The target is a DUF3168 domain-containing protein from a marine sediment metagenome.

Target sequence: MNPPQKDIAEILVDQGSLSLIIGTNLFHTRMPDSPVDLVCIFDNPGAAPLLSYDKATSDYYFSSVSVQVRNTSYASAYSQLFAIFEFLHGESGIVEAGTLYMLIKALDDPRLLHYDENDNPVLLVNFEVQRRDN

Starting minibinder sequence: SMFERLKEFLRNVVRELLGKLVPGKVDEFLQQVDAAQTPEEVFDVFLEVNKAMKEGNRRAAAAGDPLAPQNRVLIKQAAIDFHKLLIETLRAQ

All structures and binding effects described here are computed, not measured.

## Mutant 1: F3L

Binder Phe3, in helix 1, makes no steady contact with the target. Is F3L predicted to gain or lose affinity compared with the parent sequence, meaning the best design so far?

Result: Neither; predicted affinity is conserved. Leucine also stays clear of the target, and probably keeps enough hydrophobic character to stand in for the ring.

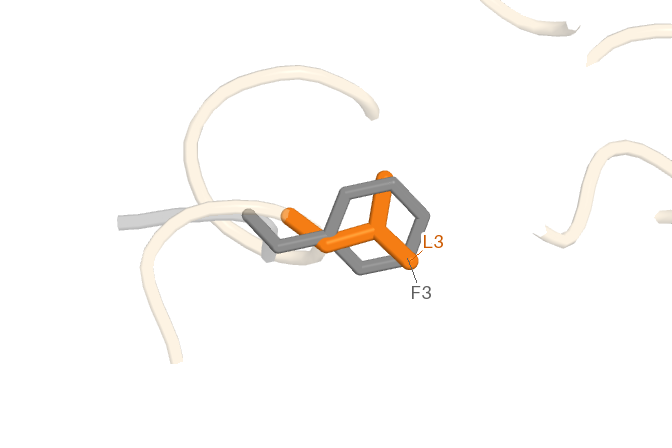
F3L, with no target residue close enough to draw; close-ups show the old side chain in gray, the new in orange and target residues in blue. Each close-up shows one of several predicted models, with close polar atoms joined by dashes; a bond that most other predictions lack is treated as absent in the text.

## Mutant 2: Q70R

Binder Gln70 sits in helix 4, without a lasting target contact. Does Q70R improve predicted binding over the parent sequence?

Result: No, predicted binding is on a par. Arginine brings a positive charge but finds no partner on the target.

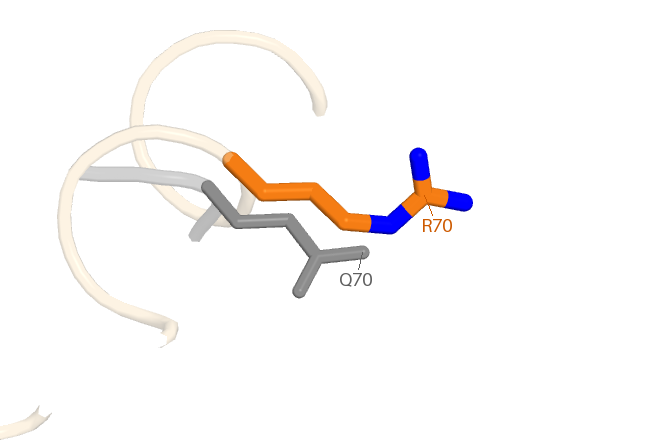
Q70R, with no target residue in drawing range.

## Mutant 3: D44Y

Binder Asp44, in helix 3, forms a salt bridge with target Arg132. Does modelled binding survive D44Y intact?

Result: Yes, intact. Tyrosine only grazes Arg132, and binder Phe43 stops packing against that arginine too. The salt bridge seems dispensable, as ion pairs often are when water competes for the charges.

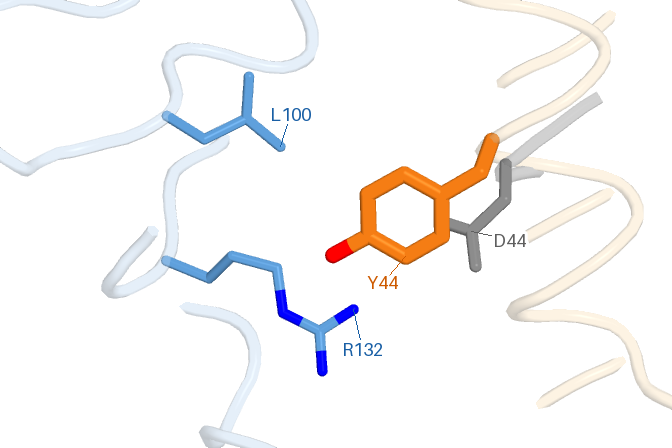
D44Y beside target Leu100 and Arg132.

## Mutant 4: Q93M

Gln93, the binder's last residue, lies against target Tyr53 and hydrogen-bonds to it. What would you anticipate from Q93M?

Result: Essentially no change in predicted binding. Methionine keeps no steady contact with the target. Chain ends tend to be mobile, so the original interaction may have been worth little.

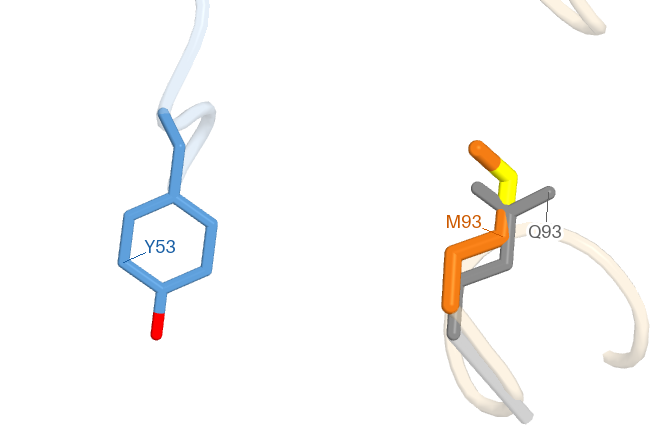
Q93M near target Tyr53.

## Mutant 5: I87E

Binder Ile87, in helix 4, rests against target Tyr60 and Phe62. Is I87E predicted to gain or lose affinity?

Result: Neither; predicted affinity holds. Glutamate loses Tyr60 but still meets Phe62. Its methylene groups may supply the packing while its charge stays within reach of water.

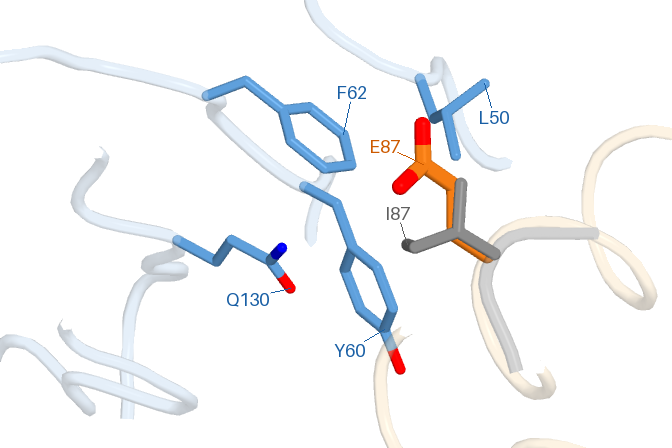
I87E among target Leu50, Tyr60, Phe62 and Gln130.

## Mutant 6: L86W

Binder Leu86, also in helix 4, just brushes target Tyr60. Does L86W bind better than the parent sequence in the model?

Result: No, modelled binding is about equal. The large indole ring packs against target Tyr60 and Met102, but binder Phe43 loses its packing with target Leu100 and Arg132. The gain and loss may cancel.

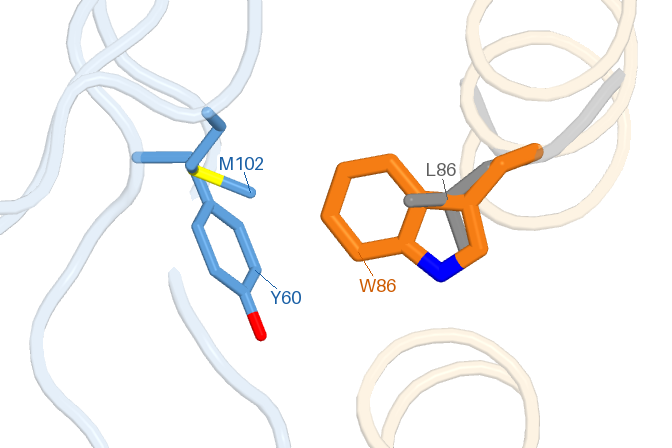
L86W with target Tyr60 and Met102.

## Mutant 7: I87M

The parent sequence still has Ile87 against target Tyr60 and Phe62. Does predicted binding come through I87M intact?

Result: Yes, it does. Like glutamate, methionine keeps Phe62 and gives up Tyr60. With such different side chains faring alike, this position appears permissive.

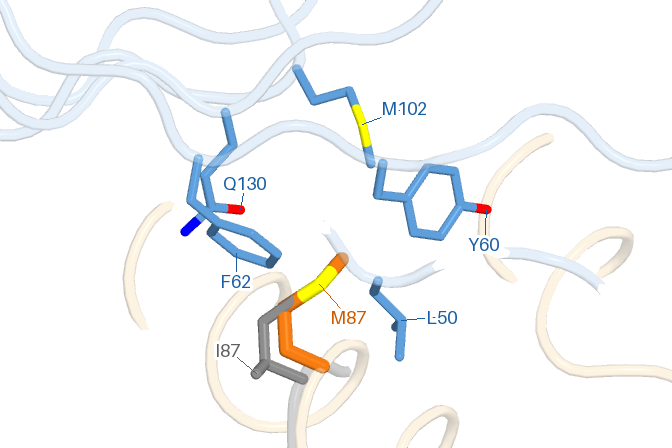
I87M among target Leu50, Tyr60, Phe62, Met102 and Gln130.

## Mutant 8: F43L

Binder Phe43, in helix 3, packs against target Leu100, Met102 and Arg132. If you tried F43L, what would you expect?

Result: An improvement in predicted binding, and F43L joins the parent sequence. Leucine touches Met102 and Arg132 only lightly, so the contacts do not explain the gain. Perhaps removing the rigid ring lets the neighboring surfaces settle together more comfortably.

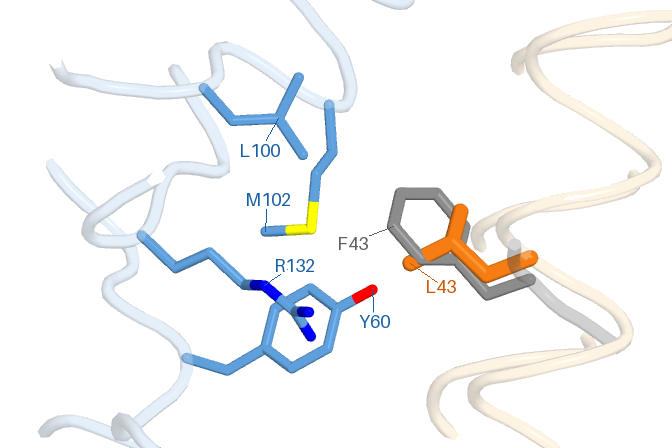
F43L facing target Tyr60, Leu100, Met102 and Arg132.

## Mutant 9: V14A

Binder Val14, in helix 1, has no steady target contact. Does V14A gain or lose predicted affinity against the parent sequence, which now carries F43L?

Result: Neither; predicted affinity is unchanged. Alanine is also out of contact, and its liking for helices may offset the lost bulk.

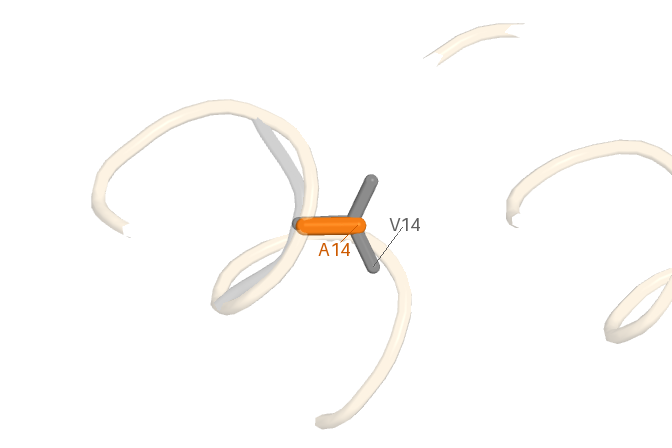
V14A, with no target residue near enough to show.

## Mutant 10: H83M

Binder His83, in helix 4, packs against target Met102 and Leu103 and hydrogen-bonds to the Met102 backbone. Does H83M improve predicted binding?

Result: No, predicted binding stays level. Methionine keeps the packing without the hydrogen bond. Nearby, binder Leu43 now meets target Tyr60, and binder Ile80 meets target Leu103. Nonpolar contact seems an adequate substitute for the polar interaction.

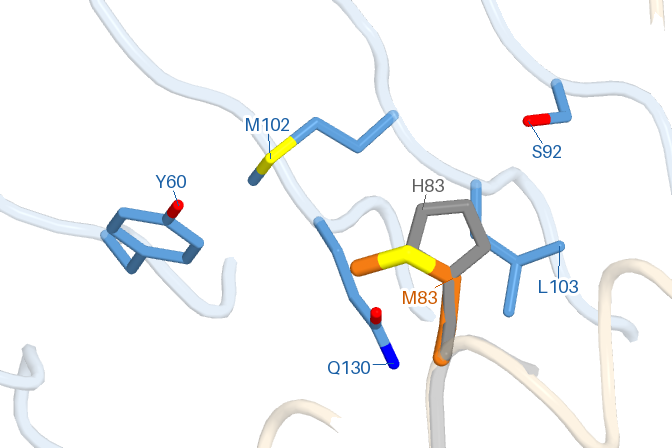
H83M among target Tyr60, Ser92, Met102, Leu103 and Gln130.

## Mutant 11: F46Q

Binder Phe46, in helix 3, makes glancing contact with target Ser92. Does modelled binding survive F46Q?

Result: Yes, intact. Glutamine has no steady target contact, suggesting that the ring's light touch contributes little.

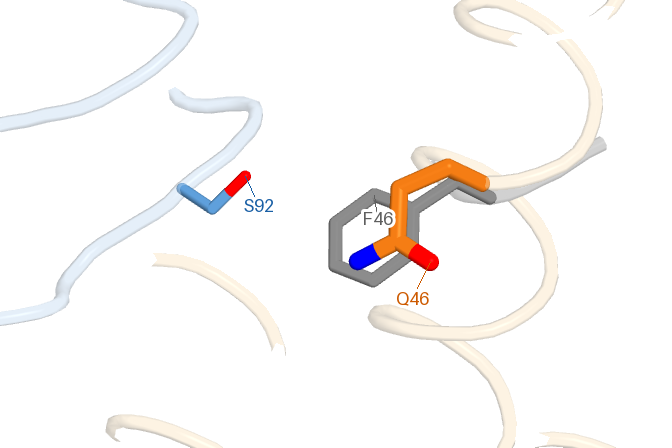
F46Q near target Ser92.

## Mutant 12: A79G

Binder Ala79, in helix 4, lightly touches target Gly90, Ser92 and Leu103. What outcome would you anticipate for A79G?

Result: A large decline in predicted binding. Glycine keeps only a faint contact with Leu103, and binder Ile80 loses its packing against target His89. A new hydrogen bond from binder Asn50 to the target Ser92 backbone does not compensate. The methyl group may fill a snug space, and glycine's flexibility probably also loosens the main binding helix.

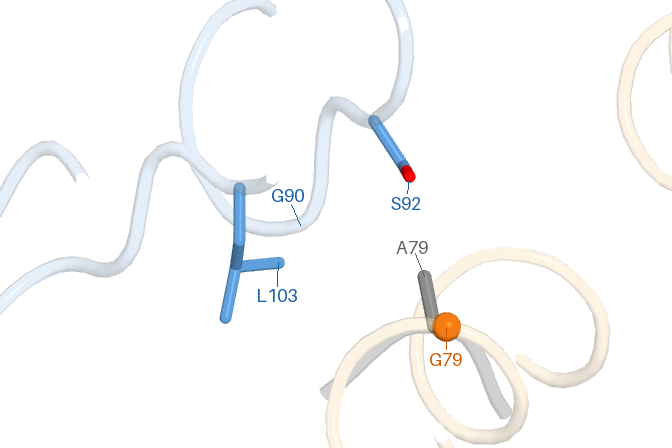
A79G opposite target Gly90, Ser92 and Leu103.

## Mutant 13: L47I

Binder Leu47, in helix 3, leans on target Leu100. Is the L47I mutant predicted to gain or lose affinity?

Result: It loses predicted affinity. Isoleucine still meets Leu100, so the contacts offer no explanation. Shape may matter, since isoleucine branches closer to the backbone and suits a helix less well.

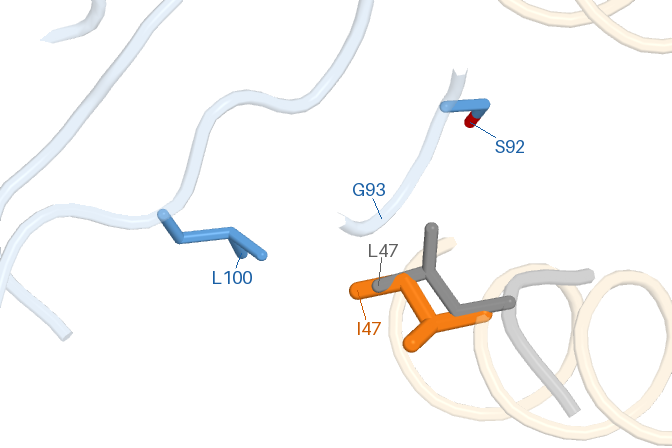
L47I beside target Ser92, Gly93 and Leu100.

## Mutant 14: L90N

Binder Leu90, late in helix 4, nestles against target Leu50 and Tyr60. Does L90N improve on the parent sequence's predicted binding?

Result: No, predicted binding declines. Asparagine trades that packing for a hydrogen bond to Tyr60, while binder Glu40 gains a salt bridge with target Arg132. These polar additions apparently cannot repay the loss of hydrophobic burial.

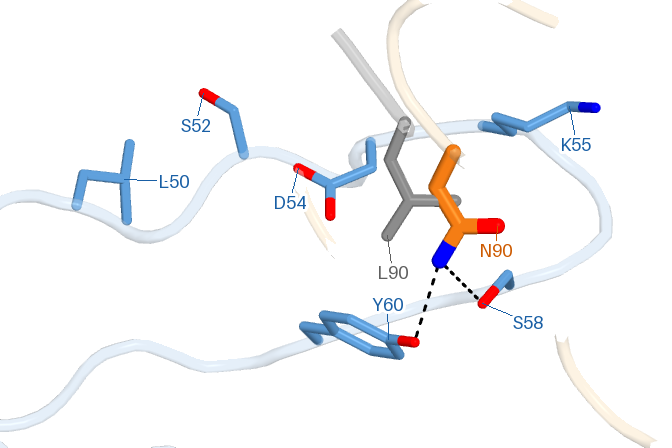
L90N with target Leu50, Tyr60 and the neighboring Ser52, Asp54, Lys55 and Ser58.

## Mutant 15: L67E

Binder Leu67, in helix 4, does not steadily touch the target. Does predicted binding survive L67E intact?

Result: Yes, it holds. Glutamate likewise stays off the target, which probably explains why the charge is tolerated. Binder Gln93 picks up packing against target Tyr53, without evident benefit.

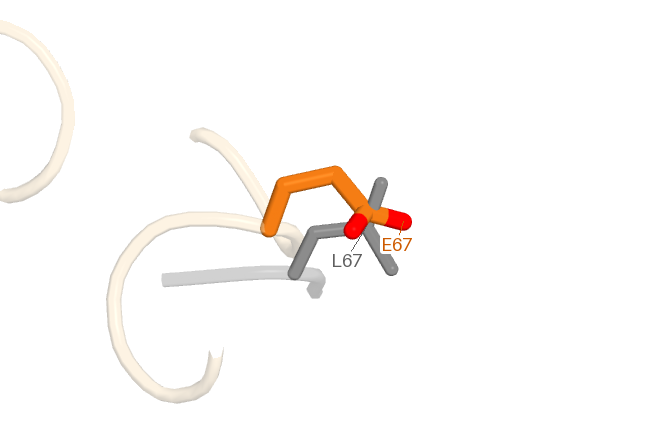
L67E, with no target residue close enough to appear.

## Mutant 16: H83F

Binder His83 remains against target Met102 and Leu103, hydrogen-bonded to the Met102 backbone. What would you expect from H83F?

Result: An improvement in predicted binding, so H83F enters the parent sequence alongside F43L. Phenylalanine gives up the hydrogen bond and packs against the same residues. Since methionine only broke even, hydrophobicity alone seems insufficient. A flat, rigid, nonpolar ring may fit this patch better than either a flexible chain or histidine's polar ring.

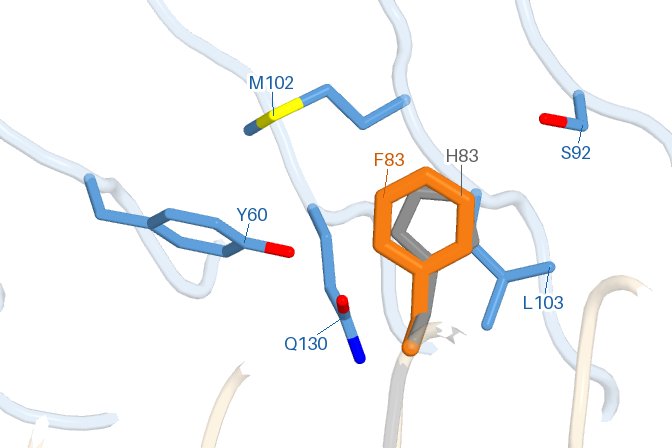
H83F among target Tyr60, Ser92, Met102, Leu103 and Gln130.

## Mutant 17: L43M

Binder Leu43 skims target Met102 and Arg132. Does L43M gain or lose predicted affinity compared with the parent sequence?

Result: Neither; predicted affinity is conserved, and leucine stays. Methionine lightly touches target Leu100, Met102 and Arg132, and binder Leu47 now packs against Leu100. Either non-aromatic hydrophobic side chain seems to suit this position.

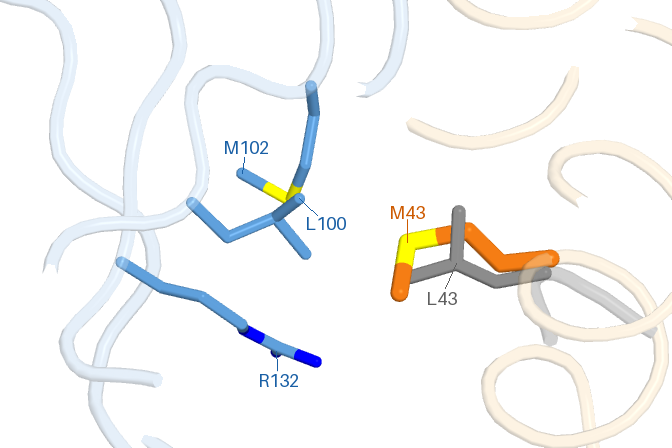
L43M facing target Leu100, Met102 and Arg132.

## What this target wants

The best design carries F43L and H83F. It is predicted to bind far better than the starting minibinder, with a confidently modelled interface.

Final sequence: SMFERLKEFLRNVVRELLGKLVPGKVDEFLQQVDAAQTPEEVLDVFLEVNKAMKEGNRRAAAAGDPLAPQNRVLIKQAAIDFFKLLIETLRAQ

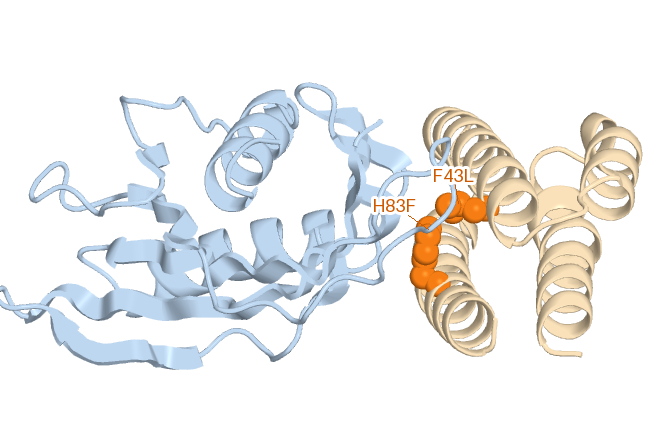
The final complex, with the target in pale blue, the binder in pale orange and the side chains changed by F43L and H83F as orange spheres.

Binder helix 4 carries most of the interface. The predictions favor a nonpolar aromatic ring at position 83, against target Met102 and Leu103, and a hydrophobic side chain such as leucine at 90, against target Leu50 and Tyr60. They favor keeping alanine at 79, while position 87, against target Phe62, accepts isoleucine, methionine or glutamate. In binder helix 3, they favor leucine or methionine over phenylalanine at 43, and leucine at 47.

The final model also relies on positive charges near the target stretch from Glu86 to Ser92. Binder Lys54 pairs with target Glu91 and hydrogen-bonds to the Ser92 backbone, and binder Arg72 pairs with target Glu86. Binder Lys76 hydrogen-bonds to the backbone of target Glu86, Phe87 and His89. Further packing comes from binder Ile80 against target His89 and Gly90, and binder Arg91 against target Leu50. None of these binder residues was mutated, so their importance is inferred from the structure alone.

The predictions argue against glycine at binder position 79 above all, and also against isoleucine at 47 and asparagine at 90. They are indifferent to the mutations tried away from the interface, and to losing the polar contacts of binder Asp44 or Gln93. Among these mutants, the shape of the hydrophobic side chains appears to matter more than how many contacts they make.